Mutating a minibinder against a Nocardioides DUF1795 domain-containing protein

The target was a DUF1795 domain-containing protein from Nocardioides, or possibly one domain of it: MRITLPEGWLYVEEPEPDVILRAQAAHPAASGFSATLCIPVGEATAQDLIDEQREVGEALLDSLVRPDLEDLDIHDVSGRDAGYLRVAHQAEGRELITESWCWVIDGARWVVLATVDCSDYADYCDLIEDIVHSFEPPGLAMAR

The starting design was a minibinder of 82 residues: MEVYEYELTEEELEILRESKPKRGAFKSFAREVFAERNGGLSAEDLITKKRRYYDDDGIEIRHYTFFDENGEVIDEIELILR

Co-folded model of the target and the binder:
């Protein structure tokens, strides 16, 4: 697996077996929140990408505080279709946005989750998308 | 079918870049362009595919493909961010 993080982002030690990477910006954004990124991996259980994306969205909505699903569509990410969604939610006195990109590859579901403070989103969303475009899940990159 | 190219004005870009959420604002703008081009048809319930890239001159392009219920392309709209 490959991913390119911007200068000043730090890898965080991961305690969970099904999350292969956690990272965060080393410096807080203007809001005081440090943007975060993680990559959970699991077994795909739905028929296609859109249904798997819906399952990812349902899991996020079940786990987040006061969630509001703002968007759900498909993104072309470096020539591959990814299920995209964006959820507004709340944590520790903050309004946050979490974005999810989901791929189904050889029966595995790869998800990139990125979280920023809502007030920082305009400054970070393009950077986050650039990070997501650099993500190469294992196996698929080797098959090329 | 030809991709419709909409060149954003400086004022439109300024508004869209400061919006929260910014990514949703660009999509909503593309949906408005879609509706104007398609007799007022709303894109709200349509599957949309987005591609963000830079052309050979480094100009940011946000490409939106709109599909009907059968998975056929209805329209393709590029927002051009000079």
């Amino acid at each position: 697996m490959r991913i390119t993080l911007p200068e000043g982002w730090l890898y965080v030690e991961e305690p969970e077996p099904d999350v292969i990477l956690r990272a965060q910006a080393a410096h807080p954004a203007a809001s005081g929140f440090s943007a975060t990124l993680c990559i959970p991996v699991g077994e795909a259980t739905a028929q296609d990408l859109i249904d798997e994306q819906r399952e990812v969205g349902e899991a996020l909505l079940d786990s987040l505080v006061r969630p509001d699903l703002e968007d759900l569509d498909i993104h072309d990410v470096s020539g591959r279709d990814a299920g995209y969604l964006r959820v507004a939610h709340q944590a520790e006195g903050r309004e946050l946005i979490t974005e999810s990109w989901c791929w189904v590859i050889d029966g595995a579901r790869w998800v990139v989750l990125a979280t920023v403070d809502c007030s920082d989103y305009a400054d970070y969303c393009d950077l986050i998308e650039d990070i997501v475009h650099s993500f190469e899940p294992p196996g698929l990159a080797m098959a090329r | 079918m030809e991709v419709y190219e909409y060149e954003l004005t400086e004022e439109e870009l300024e508004i869209l870049r400061e919006s929260k959420p910014k990514r949703g604002a660009f999509k909503s703008f593309a949906r408005e362009v879609f509706a104007e081009r398609n007799g007022g048809l709303s894109a709200e319930d349509l599957i949309t595919k987005k591609r963000r890239y830079y052309d050979d001159d480094g100009i940011e392009i946000r490409h939106y493909t709109f599909f009907d219920e059968n998975g056929e392309v209805i329209d393709e709209i590029e927002l051009i961010l000079r």

The site was largely acidic. It included a target strand carrying D71, D73, I74, H75 and D76, and a helical region carrying Y121, D126, E129 and D130. The binder's second strand paired with the target strand, and its second helix reached both regions.

Every structure here was computed, and every change in binding was a prediction rather than a measurement. Each round made a mutation in the incumbent, the best design up to that point.

Round 1 introduced K27P in the binder's second helix, and predicted affinity fell far below the incumbent's. K27 had rested against target D71 and formed salt bridges with D71 and D73. With proline, the complex could not be modelled reliably. Proline has neither a charge nor a backbone amide hydrogen, so lost ion pairs, a disturbed helix or both may have been responsible.

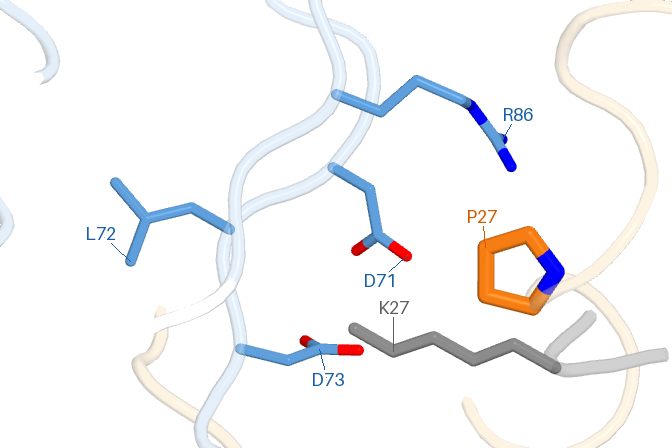
Binder mutation K27P, with the old side chain in gray, the new one in orange, and target D71, L72, D73 and R86 in blue. Throughout, dashed lines are the polar contacts of just the one model drawn; the description keeps to bonds found in a majority of the models.

Round 2 tried K49H in the binder's second strand, and the call was that predicted binding went down. K49 had lain against target I74 and D76 and formed a salt bridge with D81. Histidine kept the packing but offered D81 a hydrogen bond instead. A shorter, mostly neutral side chain was probably a poorer partner for that carboxylate.

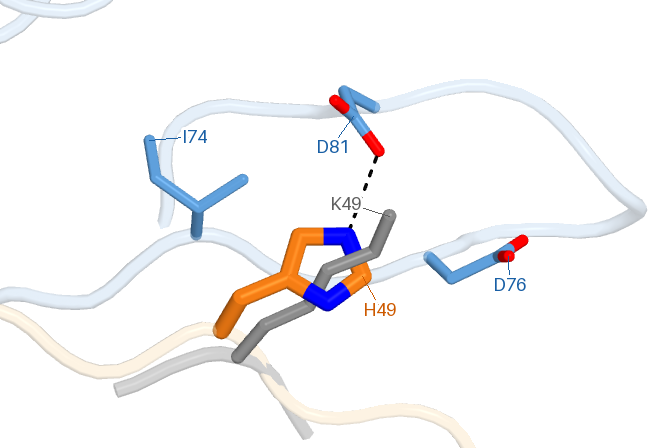
Binder mutation K49H beside target I74, D76 and D81.

In round 3, the R23Y variant, altered in the second helix, was predicted to perform on par with the incumbent. Binder R23 had made salt bridges with target E99 and E129, packed against Y121, and hydrogen-bonded to Y121 and the C125 backbone. It had also sat near the positive target R86. Tyrosine only grazed the surface. Relief from repulsion may have offset the lost contacts, but a tie did not displace the incumbent.

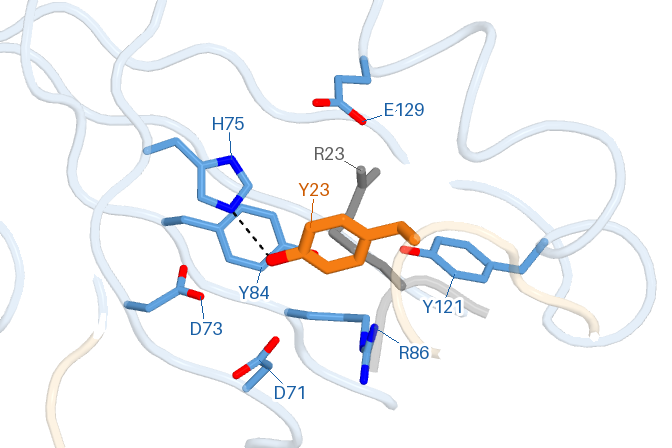
Binder mutation R23Y among target residues including Y84, R86, Y121 and E129.

In round 4, the binder with K49Y was predicted to underperform the incumbent. Tyrosine lay against target I74, D76 and D81, and a hydrogen bond replaced the salt bridge to D81. Binder T48 also gained a hydrogen bond to target D73. These additions apparently could not make up for the missing positive charge.

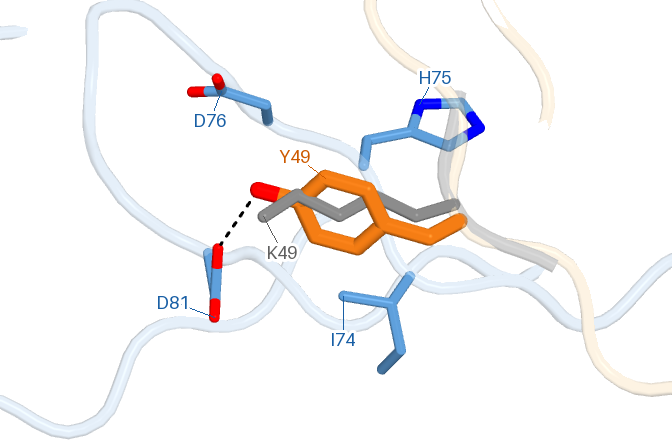
Binder mutation K49Y with target I74, H75, D76 and D81.

Round 5 placed R52H in the second strand, and, put simply, the binder was expected to stick about as tightly as before. R52 had packed against target D126 and E129 and formed salt bridges with D126 and D130, whereas histidine merely brushed E129. Elsewhere, binder K20 gained a salt bridge to target D123 and binder T48 a hydrogen bond to target D73, while binder R23 lost its bond to the target C125 backbone. The gains may have balanced the losses, and R52 was retained.

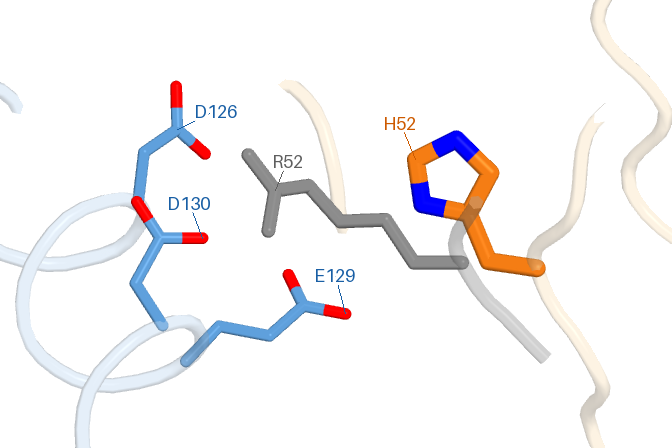
Binder mutation R52H near target D126, E129 and D130.

For K49F in round 6, the computed verdict was that binding worsened greatly. No trustworthy bound arrangement emerged to compare with the lysine's contacts at target I74, D76 and D81. Phenylalanine could offer D81 neither a charge nor the hydrogen bond that histidine and tyrosine had supplied, which may explain the larger loss.

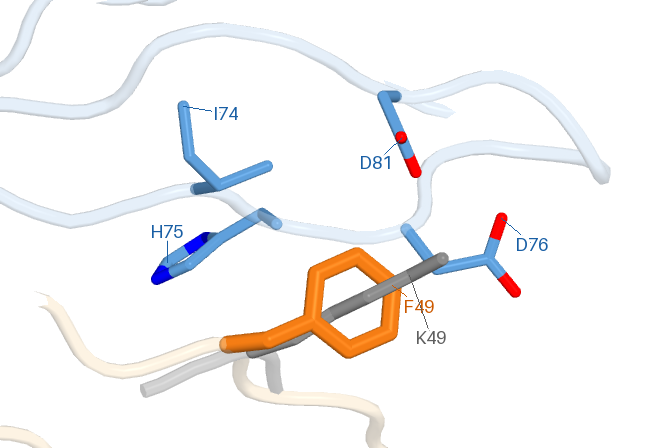
Binder mutation K49F with target I74, H75, D76 and D81.

Following K27R in round 7, predicted affinity stayed near the incumbent's. Arginine preserved the salt bridges to target D71 and D73 and extended the packing to D73, which also gained a hydrogen bond from binder T48. Either positive side chain seemed to satisfy these aspartates. The extra contacts brought no clear benefit, and K27 stayed.

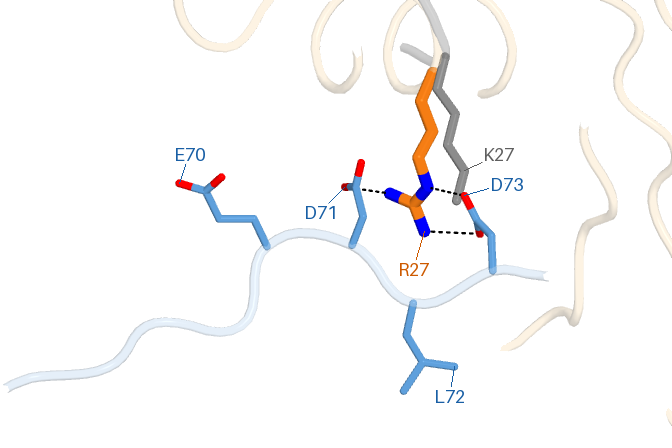
Binder mutation K27R beside target E70, D71, L72 and D73.

The call for R52L in round 8 was that modelled binding went down. Leucine gave up the arginine's hold on target D126, E129 and D130 and found no lasting partner. The binder shifted, bringing its P21 against target C125 and its I47 against target L72, while its T48 gained a backbone hydrogen bond to target D73. A hydrocarbon side chain probably had little to offer the acidic helix, and the new contacts did not compensate.

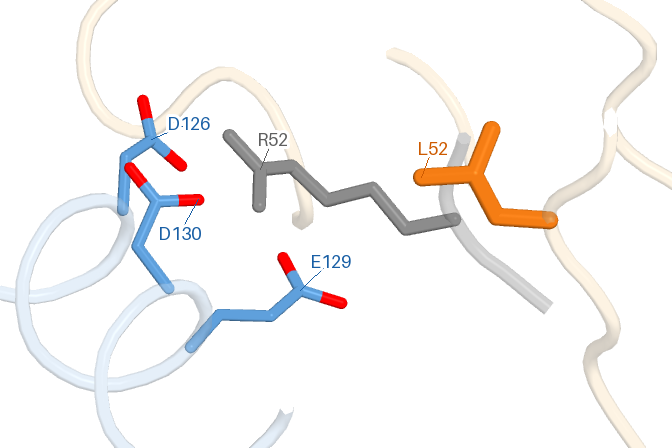
Binder mutation R52L near target D126, E129 and D130.

In round 9, the R52A variant was predicted to perform worse than the incumbent. Alanine also lost the salt bridges to target D126 and D130 and made no persistent contact. Since a small side chain suffered too, leucine's bulk was unlikely to be the whole explanation. Losing the arginine seemed costly unless something offset it, as may have happened with histidine.

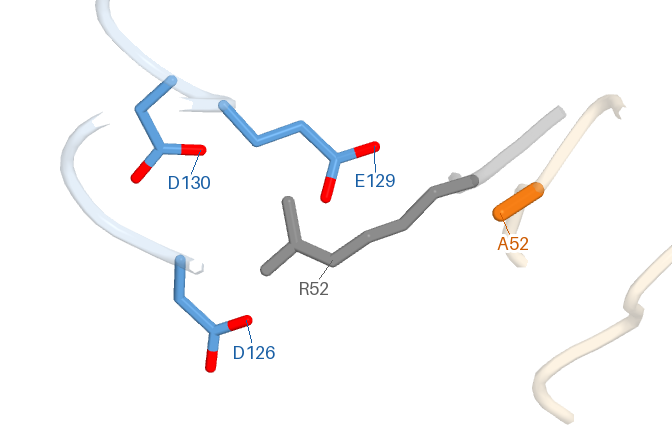
Binder mutation R52A with target D126, E129 and D130.

In round 10, the binder with K50Y in its second strand was predicted to outbind the incumbent. K50 had made backbone hydrogen bonds with target I74 and D76, leaned on H75 and formed a salt bridge with E129. Tyrosine preserved the strand pairing and the H75 contact, and it both packed against E129 and hydrogen-bonded to it. A broad ring with a polar tip plausibly filled this spot well enough to outweigh the lost charge. The K50Y design became the incumbent.

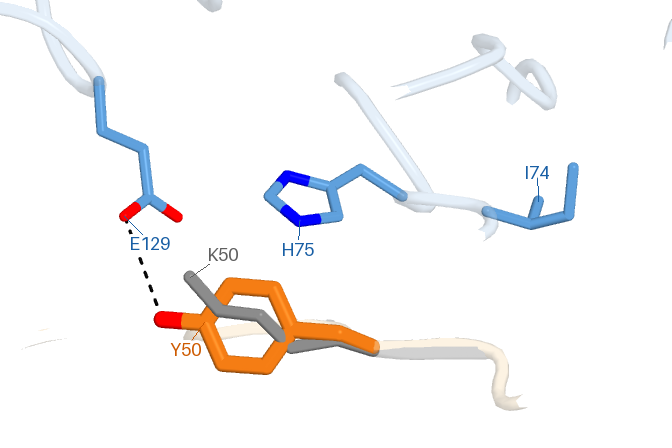
Binder mutation K50Y beside target I74, H75 and E129.

Round 11 added R23K, which, put simply, was expected to make the binder stick more tightly. In the incumbent, R23 had the partners described earlier and also contacted target Y84. Lysine kept the salt bridges to target E99 and E129 and packed against Y121 and E129. It shed the hydrogen bonds to Y84, Y121 and C125, but also the close approach to R86. Binder R52 meanwhile gained a salt bridge to target D126 and stopped packing against E129. Keeping the attraction while easing the repulsion could explain why lysine gained where tyrosine had only tied. The incumbent became K50Y+R23K.

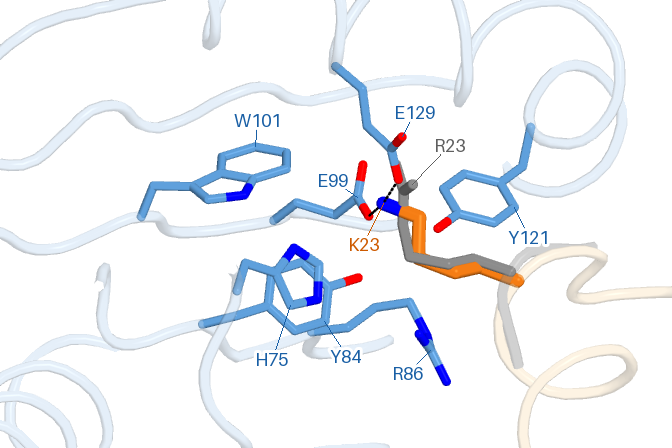
Binder mutation R23K among target residues including Y84, R86, E99, Y121 and E129.

Round 12 made P21R in the loop before the binder's second helix, and the computed verdict was improved binding. Proline had rested on target Y121. Arginine instead lay against target E70 and I97 and formed a salt bridge with E70. This new anchor apparently outweighed both its proximity to the positive target R86 and the loss of packing between binder K23 and target E129. The incumbent became K50Y+R23K+P21R.

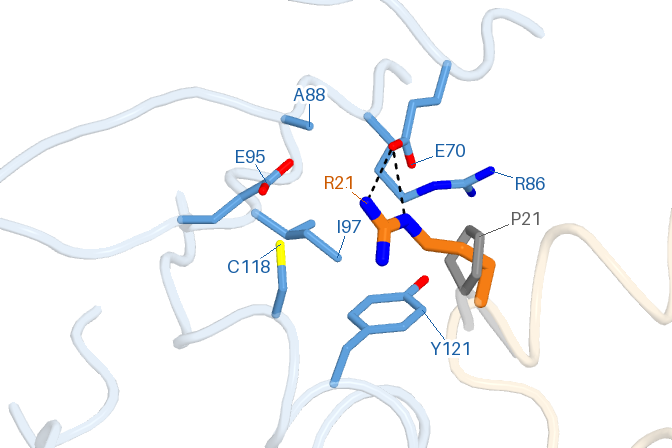
Binder mutation P21R among target residues including E70, R86, I97 and Y121.

Following R21H in round 13, predicted affinity decreased relative to the new incumbent. Histidine lost the salt bridge to target E70 and only skimmed E70, I97 and Y121. Binder K22 lost its hydrogen bond to the target A122 backbone, and binder K23 lost the packing it had by then acquired against target Y84, although binder T48 gained a hydrogen bond to target D73. Histidine probably lacked the reach and charge to hold E70.

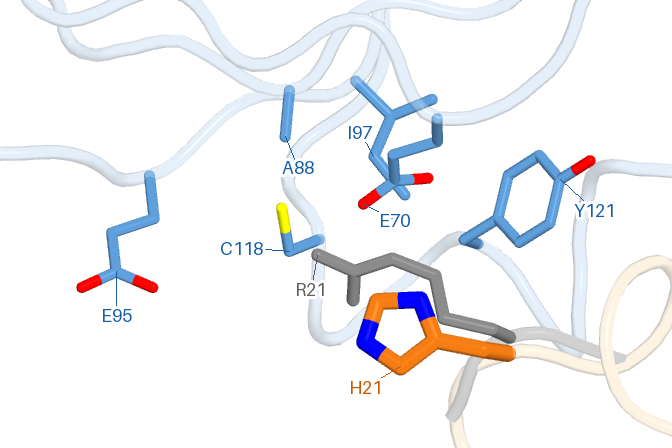
Binder mutation R21H with target residues including E70, I97 and Y121.

For R52E in round 14, the call was that predicted binding went sharply down. In this incumbent, R52 formed salt bridges with target D126, E129 and D130 and hydrogen-bonded to the D126 backbone. Glutamate lost all of that and put a negative charge near E129. Binder K22 also lost its contacts with target A122 and C125. Turning attraction into repulsion likely explained why this cost more than the neutral replacements had.

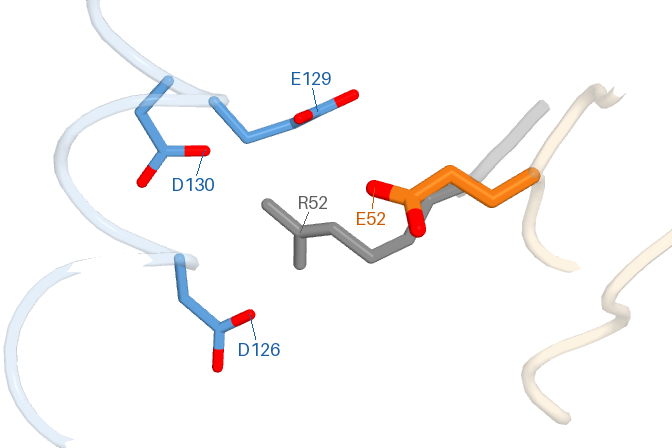
Binder mutation R52E near target D126, E129 and D130.

In round 15, the R51Q variant, altered in the second strand, performed on par with the incumbent in the predictions. Glutamine lay against target D76 as arginine had, although binder R52 lost its salt bridge to target D126. R51 had formed no salt bridge with the target, which may be why its charge was dispensable. The mutation was not kept.

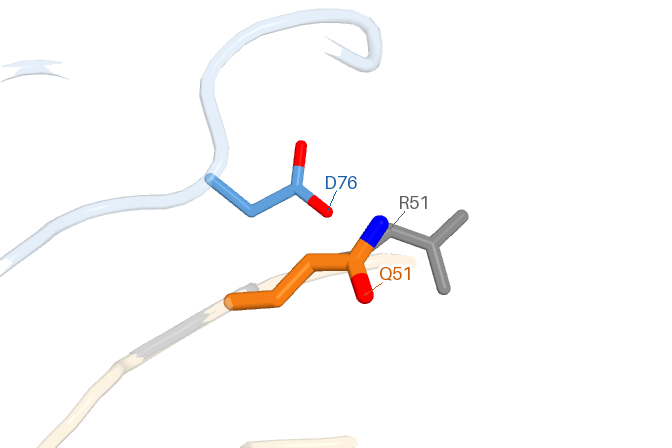
Binder mutation R51Q beside target D76.

In round 16, the binder with R21Y was predicted to underperform the incumbent. Tyrosine gave up the packing against target E70 and I97 and the salt bridge to E70, leaving only a glancing contact with Y121. Binder K23 again came away from target Y84. Together with histidine, this suggested that a ring could not stand in for a long, positive side chain here.

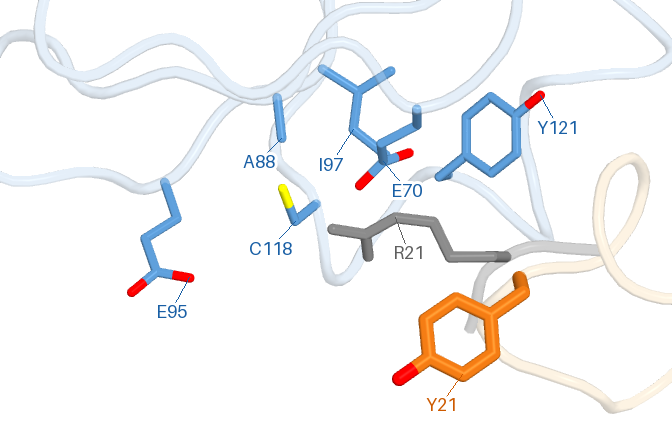
Binder mutation R21Y with target residues including E70, I97 and Y121.

Round 17 tried K49R, which left the binder sticking much as before in the model. Arginine reproduced the lysine's packing against target I74 and D76 and its salt bridge with D81. Set against the losses with histidine, tyrosine and phenylalanine, this pointed to a need for a flexible, positive side chain of either kind. K49 was retained.

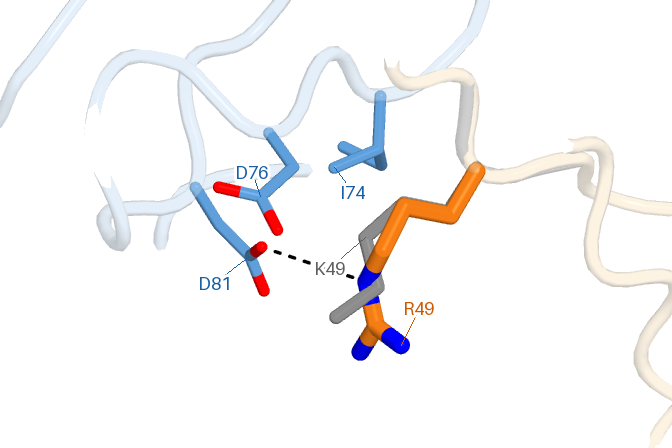
Binder mutation K49R beside target I74, D76 and D81.

For T48A in the second strand, the computed verdict of round 18 was steady binding. Threonine had hydrogen-bonded to target I74 backbone to backbone, and alanine did the same. The position appeared to contribute mainly through its main chain, and the incumbent stood.

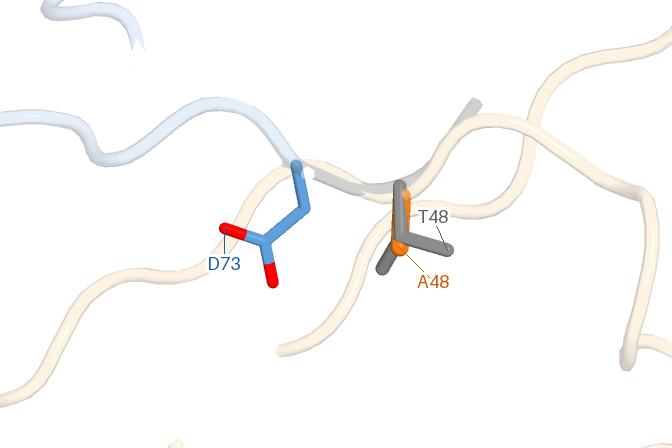
Binder mutation T48A near target D73.

The best design overall was K50Y+R23K+P21R, which was predicted to bind far better than the starting design and had a confidently modelled interface: MEVYEYELTEEELEILRESKRKKGAFKSFAREVFAERNGGLSAEDLITKYRRYYDDDGIEIRHYTFFDENGEVIDEIELILR

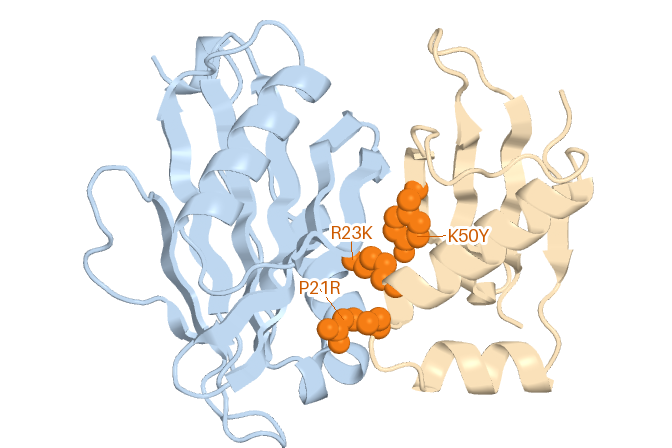
The whole final complex, with the target in pale blue, the binder in pale orange, and the side chains changed by P21R, R23K and K50Y as orange spheres.

Taken together, the predictions favored a binder that paired its backbone at positions 48 and 50 with target I74 and D76 and placed long, positive side chains against the surrounding carboxylates. Arginine at binder position 21 reached target E70, and arginine at 52 engaged target D126, E129 and D130. Lysine or arginine served at binder position 27, facing target D71 and D73, and at 49, facing target D81. Binder K22 and R62 also formed salt bridges with target D126, but were never varied.

Fit appeared to matter alongside charge. The predictions preferred lysine at binder position 23, where it reached target E99 and E129 while staying clear of R86, and tyrosine at 50, where it packed against target H75 and E129. Binder positions 48 and 51 tolerated alanine and glutamine, respectively. The binder residues that the predictions argued against were histidine or tyrosine at 21 and 49, leucine or alanine at 52, and above all proline at 27, phenylalanine at 49 and glutamate at 52.